Student: The target is a DUF1795 domain-containing protein from Micrococcaceae, possibly a single domain of it, with this sequence: MENRMTAGPLSLELPSGWEPGPGIAGTDAIALAPADSAGGFRPNLVVNSEPFSGSTAKLSTVVLATHQVTMSDYHLIDVEAWDGLASEGRRFEFMHRQGGLLLHCIQYTASLNGLATHVTFSCAEDQLARWDAALLECAETIGASA

The starting design is an 87-residue minibinder: EEEKVVDFEYDDEEYVVDFVPDDDDRYWTFKIKDDDDDEFVLDIYENPKGKIFVGMWDDEDNKLLAFFKLEKDDDEDKLVAVDATKL

Backbone model:
């Protein structure tokens, strides 16, 4: 069963069993995994966007700098090309600590129509193996909203 | 208008880059070569609070090789590598 979510400038098909979550100020949309997480953390997906002009290289450096300034115990794992949207996107993989929990995050970033757009998945480390393939499939469905 | 110098080490080689900060853009990029003629892209970004970050990229593969933040130590600017796993 397809489950497509519109989130501001983006749309994407949610992983199986995920559902849209309540709105949070400053985000375009949130989706939540089924409530069966170990350790009390519910994996989630957040879409947000902001005005941006500049190259994808500049955007990528700004994202990394923002992570360094805003996150606790930040640890970068990888940055690689992502060809979603109008090409030249980036996939960031990193960890940070929130509320005492070490979270594993995967963030897809690209420019779209004068906006920087971001789709960020977060889960506890022991939840990643369950969702890894589904998150990849979800990322392949990210596109501009109609 | 004052020139700034960033000085760092990557893969046992030292690099020095001079640049003049621009209040309007706060972002600079350079192509550099090491002693073996390998080319890298160096991105320098100053955030709104004046903190400087440096990214070193393999331009052909769009891969981040290293990421640094500029910190002050005894009146000298020094680049400190960001903790990372796969870079």
């Amino acid at each position: 069963m397809e489950n497509r979510m519109t989130a501001g400038p983006l749309s994407l098909e949610l992983p199986s069993g995920w559902e849209p979550g309540p709105g949070i100020a400053g985000t375009d949309a949130i989706a939540l995994a089924p409530a069966d997480s170990a350790g009390g953390f519910r994996p989630n997906l957040v879409v947000n966007s902001e005005p941006f002009s500049g190259s994808t290289a500049k955007l990528s450096t700004v994202v990394l700098a923002t992570h360094q300034v805003t996150m606790s115990d930040y640890h970068l794992i990888d940055v690689e090309a992502w060809d979603g949207l109008a090409s030249e996107g980036r996939r960031f993989e990193f960890m940070h600590r929130q509320g005492g929990l070490l979270l594993h995050c995967i963030q897809y970033t690209a420019s779209l129509n004068g906006l920087a757009t971001h789709v960020t998945f977060s889960c506890a480390e022991d939840q990643l193996a369950r969702w890894d393939a589904a998150l990849l499939e979800c990322a392949e469905t990210i596109g501009a909203s109609a | 208008e004052e020139e700034k110098v960033v000085d760092f080490e990557y893969d046992d080689e030292e690099y020095v880059v001079d640049f003049v900060p621009d209040d309007d853009d706060r972002y600079w990029t350079f192509k550099i070569k090491d002693d073996d003629d390998d080319e890298f892209v160096l991105d320098i970004y100053e955030n709104p609070k004046g903190k400087i970050f440096v990214g070193m990229w393999d331009d052909e593969d769009n891969k981040l090789l290293a990421f640094f933040k500029l910190e002050k130590d005894d009146d000298e600017d020094k680049l400190v590598a960001v903790d990372a796993t796969k870079l």

What does the site look like?

Tutor: Everything here, structures and outcomes alike, is a computational prediction rather than a measurement. The target presents a helix bearing Lys58, Thr61, Val62, Leu64, Ala65, Gln68 and Val69, alongside strands bearing His75, Leu76, Val79 and Arg90. The binder lays its sheet across this surface, with Tyr27, Tyr45, Phe53 and Phe67 on the helix, while its C-terminal tail pairs with the target's backbone around Leu76. Each variant is compared with the incumbent, the best design so far.

Student: What is the verdict on L87D?

Tutor: Beneficial, by prediction, so it becomes the incumbent. The binder's terminal Leu87 rests on target Leu76. Asp87 instead hydrogen-bonds to the backbone of target Asp73 and pairs backbone to backbone with Tyr74. The tail rearranges: binder Ala84 gains target Gln68 and Thr85 packs against Leu76, while Val82 and Asp83 lose their contacts. The new anchoring seems to outweigh both these losses and the like charge of Asp73.

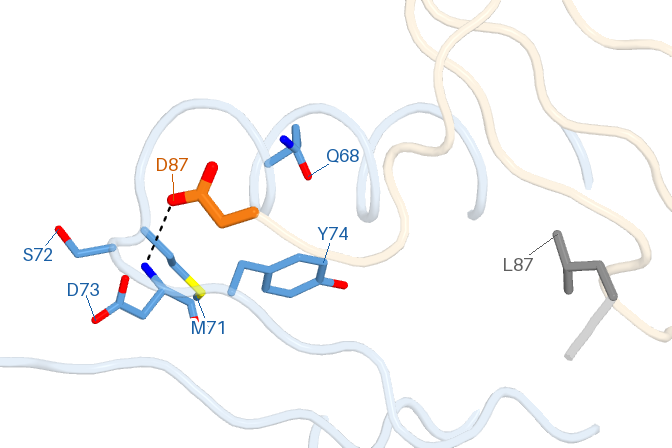
L87D near target Gln68, Asp73 and Tyr74, with the old side chain gray, the new one orange and target residues blue. Only one of the repeated predictions is pictured each time, with dashes for its possible hydrogen bonds; the description keeps to bonds found in a majority of the models.

Student: Does the variant with V41L and K86I retain less affinity than the incumbent?

Tutor: Yes, it is predicted to retain less, and is dropped. Binder position 41, in the third strand, makes no steady target contact with either side chain. In the tail, Lys86 grazes target Gln68, Tyr74 and His75, whereas Ile86 has no lasting partner, though binder Tyr27 gains target Thr61. The exposed tail may prefer a flexible polar residue, but either substitution could be responsible.

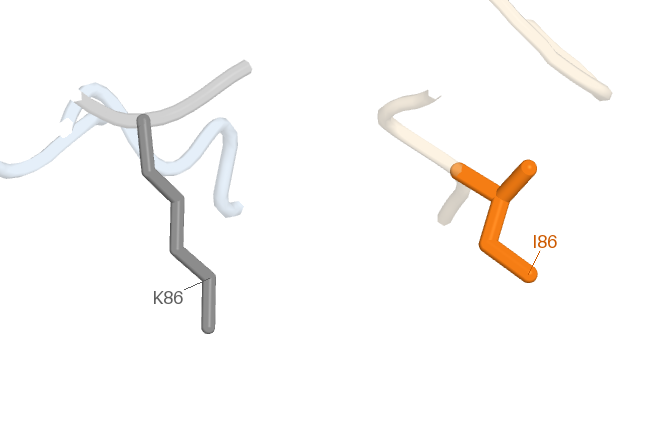
K86I, with the old binder laid onto the new pose and no target residue close enough to draw.

Student: Is the effect of K51W positive, negative or null?

Tutor: Negative in the model, so Lys51 stays. This residue in the binder's fourth strand only brushes target Val69, and tryptophan packs against it. The added contact doesn't explain the decline; perhaps a large ring remains too exposed here.

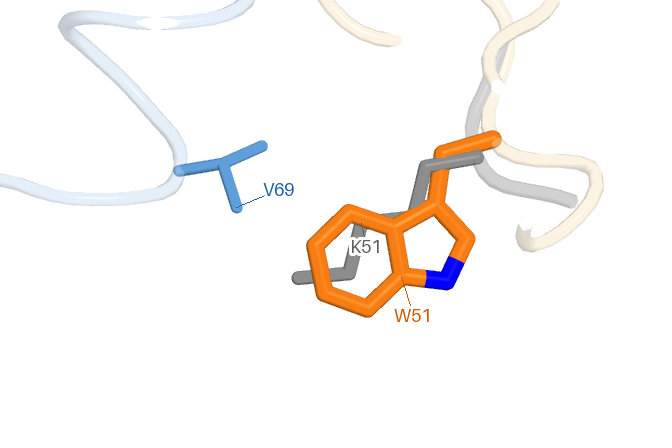
K51W beside target Val69.

Student: Is the pair F53Y and L64F deleterious to binding?

Tutor: Yes, it is predicted to be, and is discarded. Binder Phe53 covers target Ala65, Gln68 and Val69, while binder Leu64 meets the target's own Leu64 and Val79. The variant has no reliable pose, so its contacts are unknown. A hydroxyl or a bulkier ring might disturb this largely nonpolar patch, but their effects can't be separated.

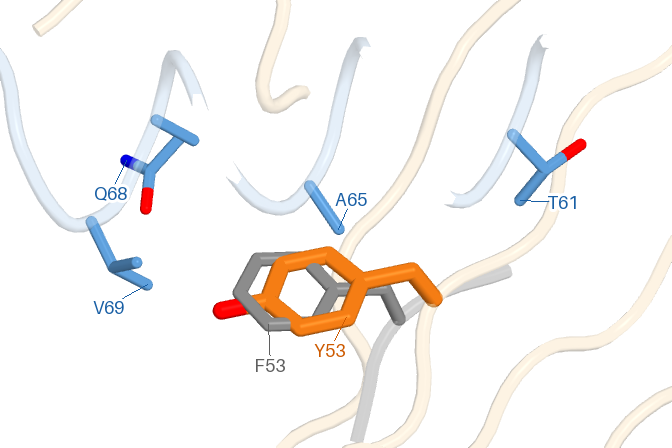
F53Y with target Thr61, Ala65, Gln68 and Val69.

Student: Would D43R outcompete the incumbent for the target?

Tutor: No, it would be expected to lose by a wide margin, so Asp43 stays. In the binder's third strand, it lightly touches target Ala57 and Thr61. With arginine, the binder can't be placed confidently. A long cation may crowd the helix or be repelled by target Lys58.

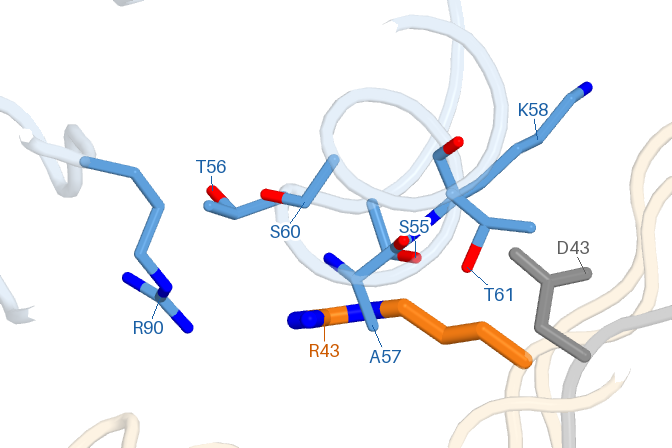
D43R laid onto the earlier design's pose, near target Ala57, Lys58, Thr61 and Arg90.

Student: And the verdict on N62R?

Tutor: The prediction is beneficial, and it is carried forward. Asn62, in the binder's fifth strand, touches and hydrogen-bonds to target Arg90. Arginine reaches further, packing against Ala81, Glu88 and Arg90, hydrogen-bonding to the backbones of Trp82 and Gly89, and forming a salt bridge with target Asp83. Its guanidinium can serve several acceptors at once, which apparently pays for having a like charge nearby in Arg90.

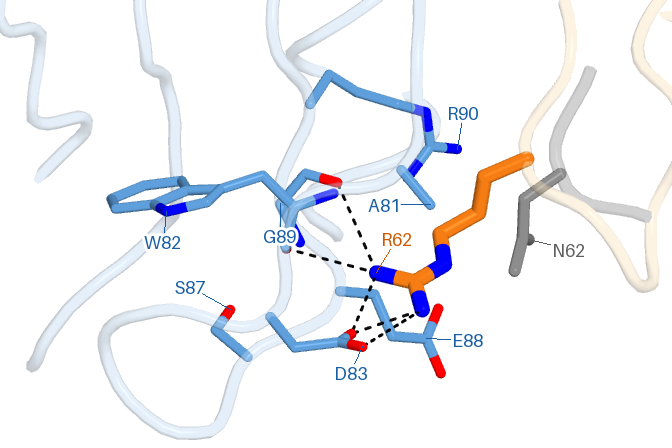
N62R among target Ala81, Trp82, Asp83, Glu88, Gly89 and Arg90.

Student: Does the variant with V17T and Y27F retain less affinity?

Tutor: No, it is computed to hold more, and both substitutions join the incumbent. Binder position 17 has no steady target contact before or after. In the second strand, Tyr27 lies against target Phe52, Lys58 and Val62; Phe27 keeps the latter two and trades Phe52 for Thr61. Binder Asp59 also gains a salt bridge with target Arg90. Losing the hydroxyl may seat the ring better on the helix, though this pair alone can't assign credit.

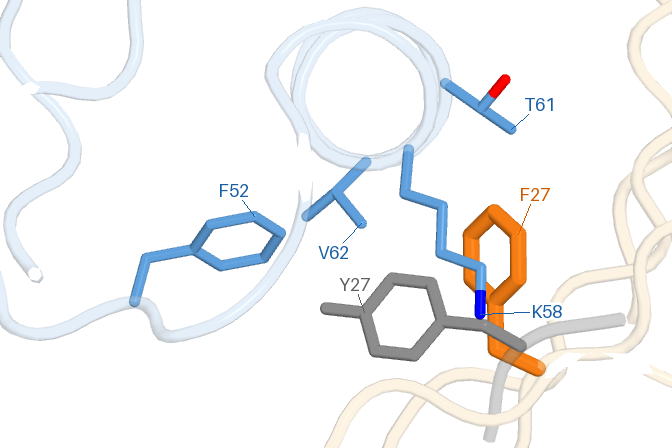
Y27F with target Phe52, Lys58, Thr61 and Val62.

Student: Is the effect of F27Y by itself positive, negative or null?

Tutor: Strongly negative in the prediction, so Phe27 stays. Tyrosine keeps target Lys58 but loses Thr61 and Val62, and the pose shifts. The binder's Asp59 loses its salt bridge, and its Arg62 lets go of target Trp82 and Glu88. Since Thr17 is still present, this isolates the phenylalanine's value and suggests the hydroxyl fits poorly here.

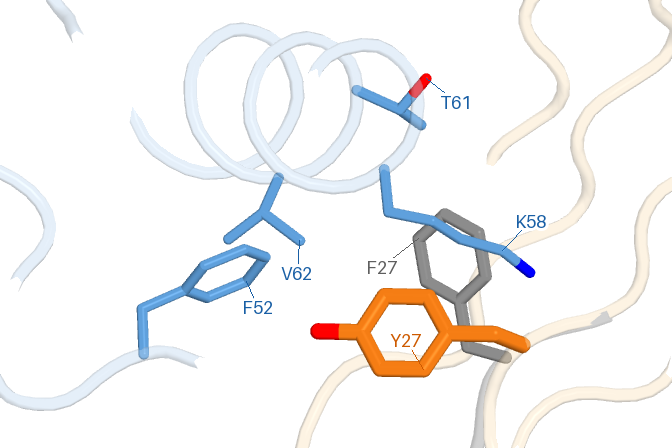
F27Y with target Phe52, Lys58, Thr61 and Val62.

Student: Are E2K and T85E together deleterious?

Tutor: Yes, the modelled binding is weaker, and neither is kept. Binder position 2 has no steady target contact either way. Thr85 packs against target Leu76 and pairs with its backbone, whereas Glu85 merely skims Gln68, Tyr74 and His75. Threonine favors extended strands, so losing it may loosen the tail, although E2K could contribute.

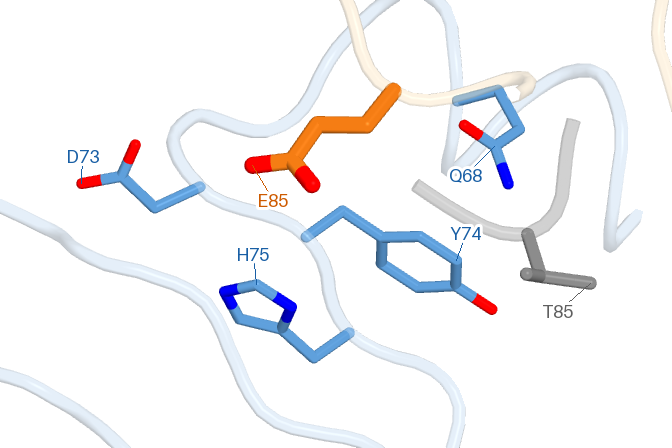
T85E near target Gln68, Asp73, Tyr74 and His75, with the old binder laid onto the new pose.

Student: Would E3L outcompete the incumbent?

Tutor: No, it is predicted to lose badly, and Glu3 remains. Neither side chain in this N-terminal loop of the binder holds a target contact. Yet the pose moves, costing binder Asp59 its salt bridge and Arg62 its hydrogen bonds to target Trp82 and Gly89. The contacts don't explain how the substitution causes that.

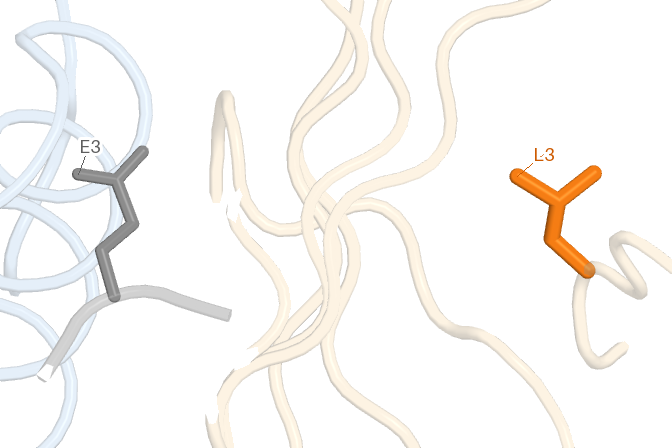
E3L, with the old binder laid onto the new pose and no target residue close enough to draw.

Student: What is the verdict on L64M?

Tutor: Detrimental, as computed, so the leucine stays. Methionine in the binder's fifth strand keeps target Val79 but exchanges target Leu64 for Leu76. Binder Asp43 gains a hydrogen bond to the Lys58 backbone, and Trp57 trades Val79 for Ala57, while Phe27 loses Thr61 and Asp59 loses Arg90. Compact, branched leucine probably fits this patch better than a longer, flexible chain.

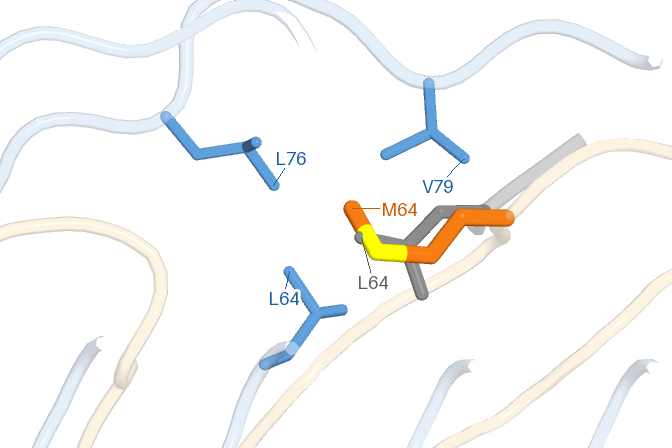
L64M with target Leu64, Leu76 and Val79.

Student: Does the variant with K49N and K63R retain less affinity?

Tutor: No, it is expected to hold more, and it becomes the incumbent. Neither binder position, 49 in a loop or 63 in the fifth strand, steadily touches the target before or after. Binder Asp25 gains packing against target Lys58, but the benefit looks indirect and can't be assigned to either substitution.

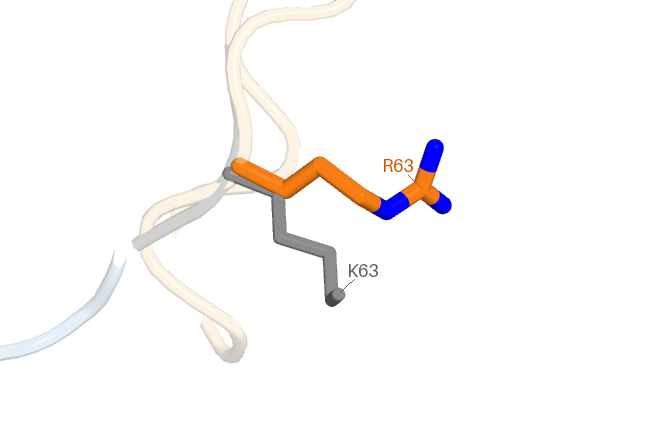
K63R, with no target residue close enough to draw.

Student: Is the effect of L65P positive, negative or null?

Tutor: Heavily negative by prediction, so it is rejected. Binder Leu65 has no steady target contact, and the proline variant yields no dependable pose. Proline lacks a backbone NH and disrupts sheets, so it probably distorts the strand that presents Arg62, Leu64 and Phe67.

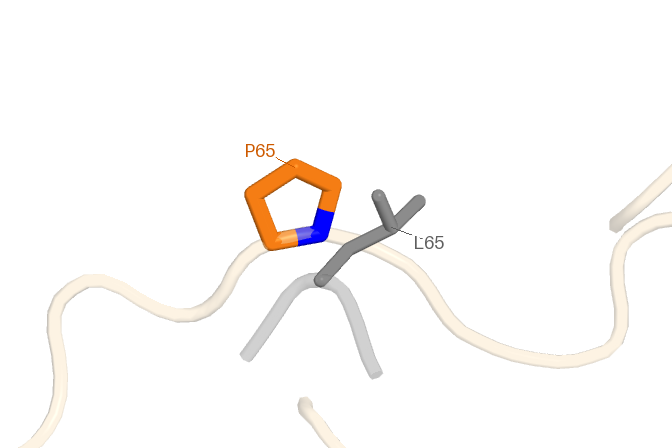
L65P laid onto the earlier design's pose, with no target residue close enough to draw.

Student: Is A84Y deleterious to binding?

Tutor: Yes, severely so in the model, and Ala84 is retained. This tail alanine sits against target Gln68; tyrosine lies on Leu76 instead, leaving Gln68 to binder Val82. The pose shifts, binder Asp25 loses its hold on target Lys58, and Arg62 loses its hydrogen bond to Trp82. The ring may be too large for the alanine's niche.

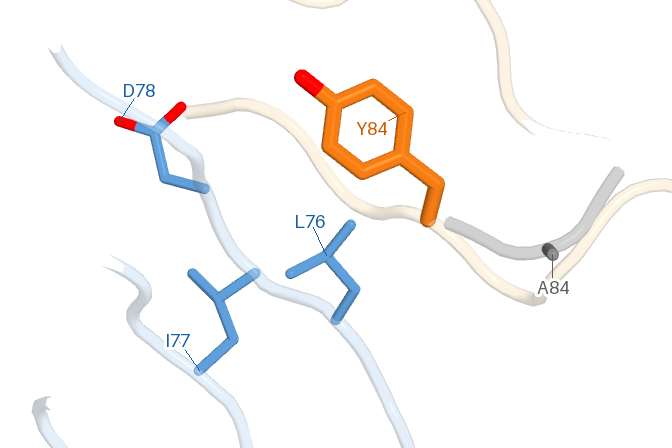
A84Y near target Leu76, Ile77 and Asp78, with the old binder laid onto the new pose.

Student: Would G55A outcompete the incumbent?

Tutor: Plausibly not; their predicted binding is evenly matched, so Gly55 stays. Glycine in the binder's fourth strand makes no steady contact, while alanine's methyl reaches target Thr61. Binder Phe67 gains Gln68, and the salt bridge with target Lys58 passes from binder Asp25 to Asp24. There seems to be room for a methyl, without a net reward.

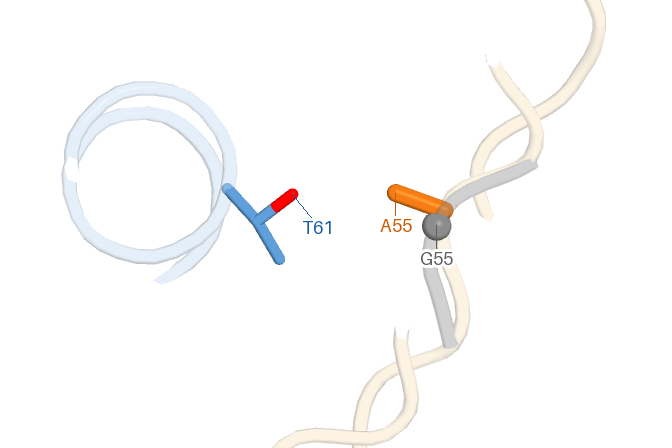
G55A beside target Thr61.

Student: What is the verdict on D18E with F27Y?

Tutor: Detrimental in the prediction, so the incumbent stands. Binder position 18, in the first strand, has no steady target contact with either acid. Tyr27 again keeps only target Lys58, giving up Thr61 and Val62, and binder Asp25 loses its packing and salt bridge with Lys58. This agrees with the earlier reversal, though D18E's share is unknown.

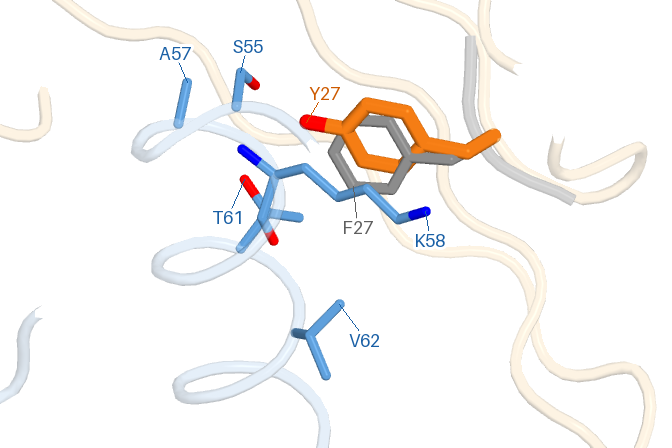
F27Y with target Ser55, Ala57, Lys58, Thr61 and Val62.

Student: Which design is best overall?

Tutor: The one carrying V17T, Y27F, K49N, N62R, K63R and L87D. Its predicted binding is far better than the starting design's, and its interface is modelled with confidence. Its sequence is: EEEKVVDFEYDDEEYVTDFVPDDDDRFWTFKIKDDDDDEFVLDIYENPNGKIFVGMWDDEDRRLLAFFKLEKDDDEDKLVAVDATKD

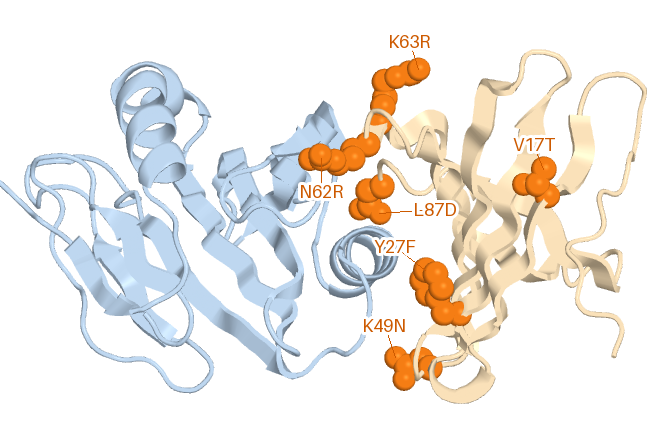
The final complex, with the target pale blue, the binder pale orange and side chains that differ from the start as orange spheres.

Student: So what does this target want from a binder?

Tutor: The predictions favor a largely nonpolar sheet face over the target's helix. Binder Phe27 covers Lys58, Thr61 and Val62; Tyr45, Phe53 and Phe67 surround Ala65; and Trp57 and Leu64 meet target Leu64 and Val79. Around that core they favor matched polar groups: binder Asp22 and Asp25 for target Lys58, Asp43 for Thr61, and a long Arg62 for target Asp83 and the neighboring backbone. The tail does best with small Ala84, Thr85 paired with target Leu76, and Asp87 anchored at Asp73 and Tyr74.

They disfavor tyrosine at binder position 27, arginine at 43, large rings at 51 or 84, methionine at 64 and proline at 65. Even distant positions such as Glu3 deserve care, and a new contact needs weighing against whatever it displaces elsewhere.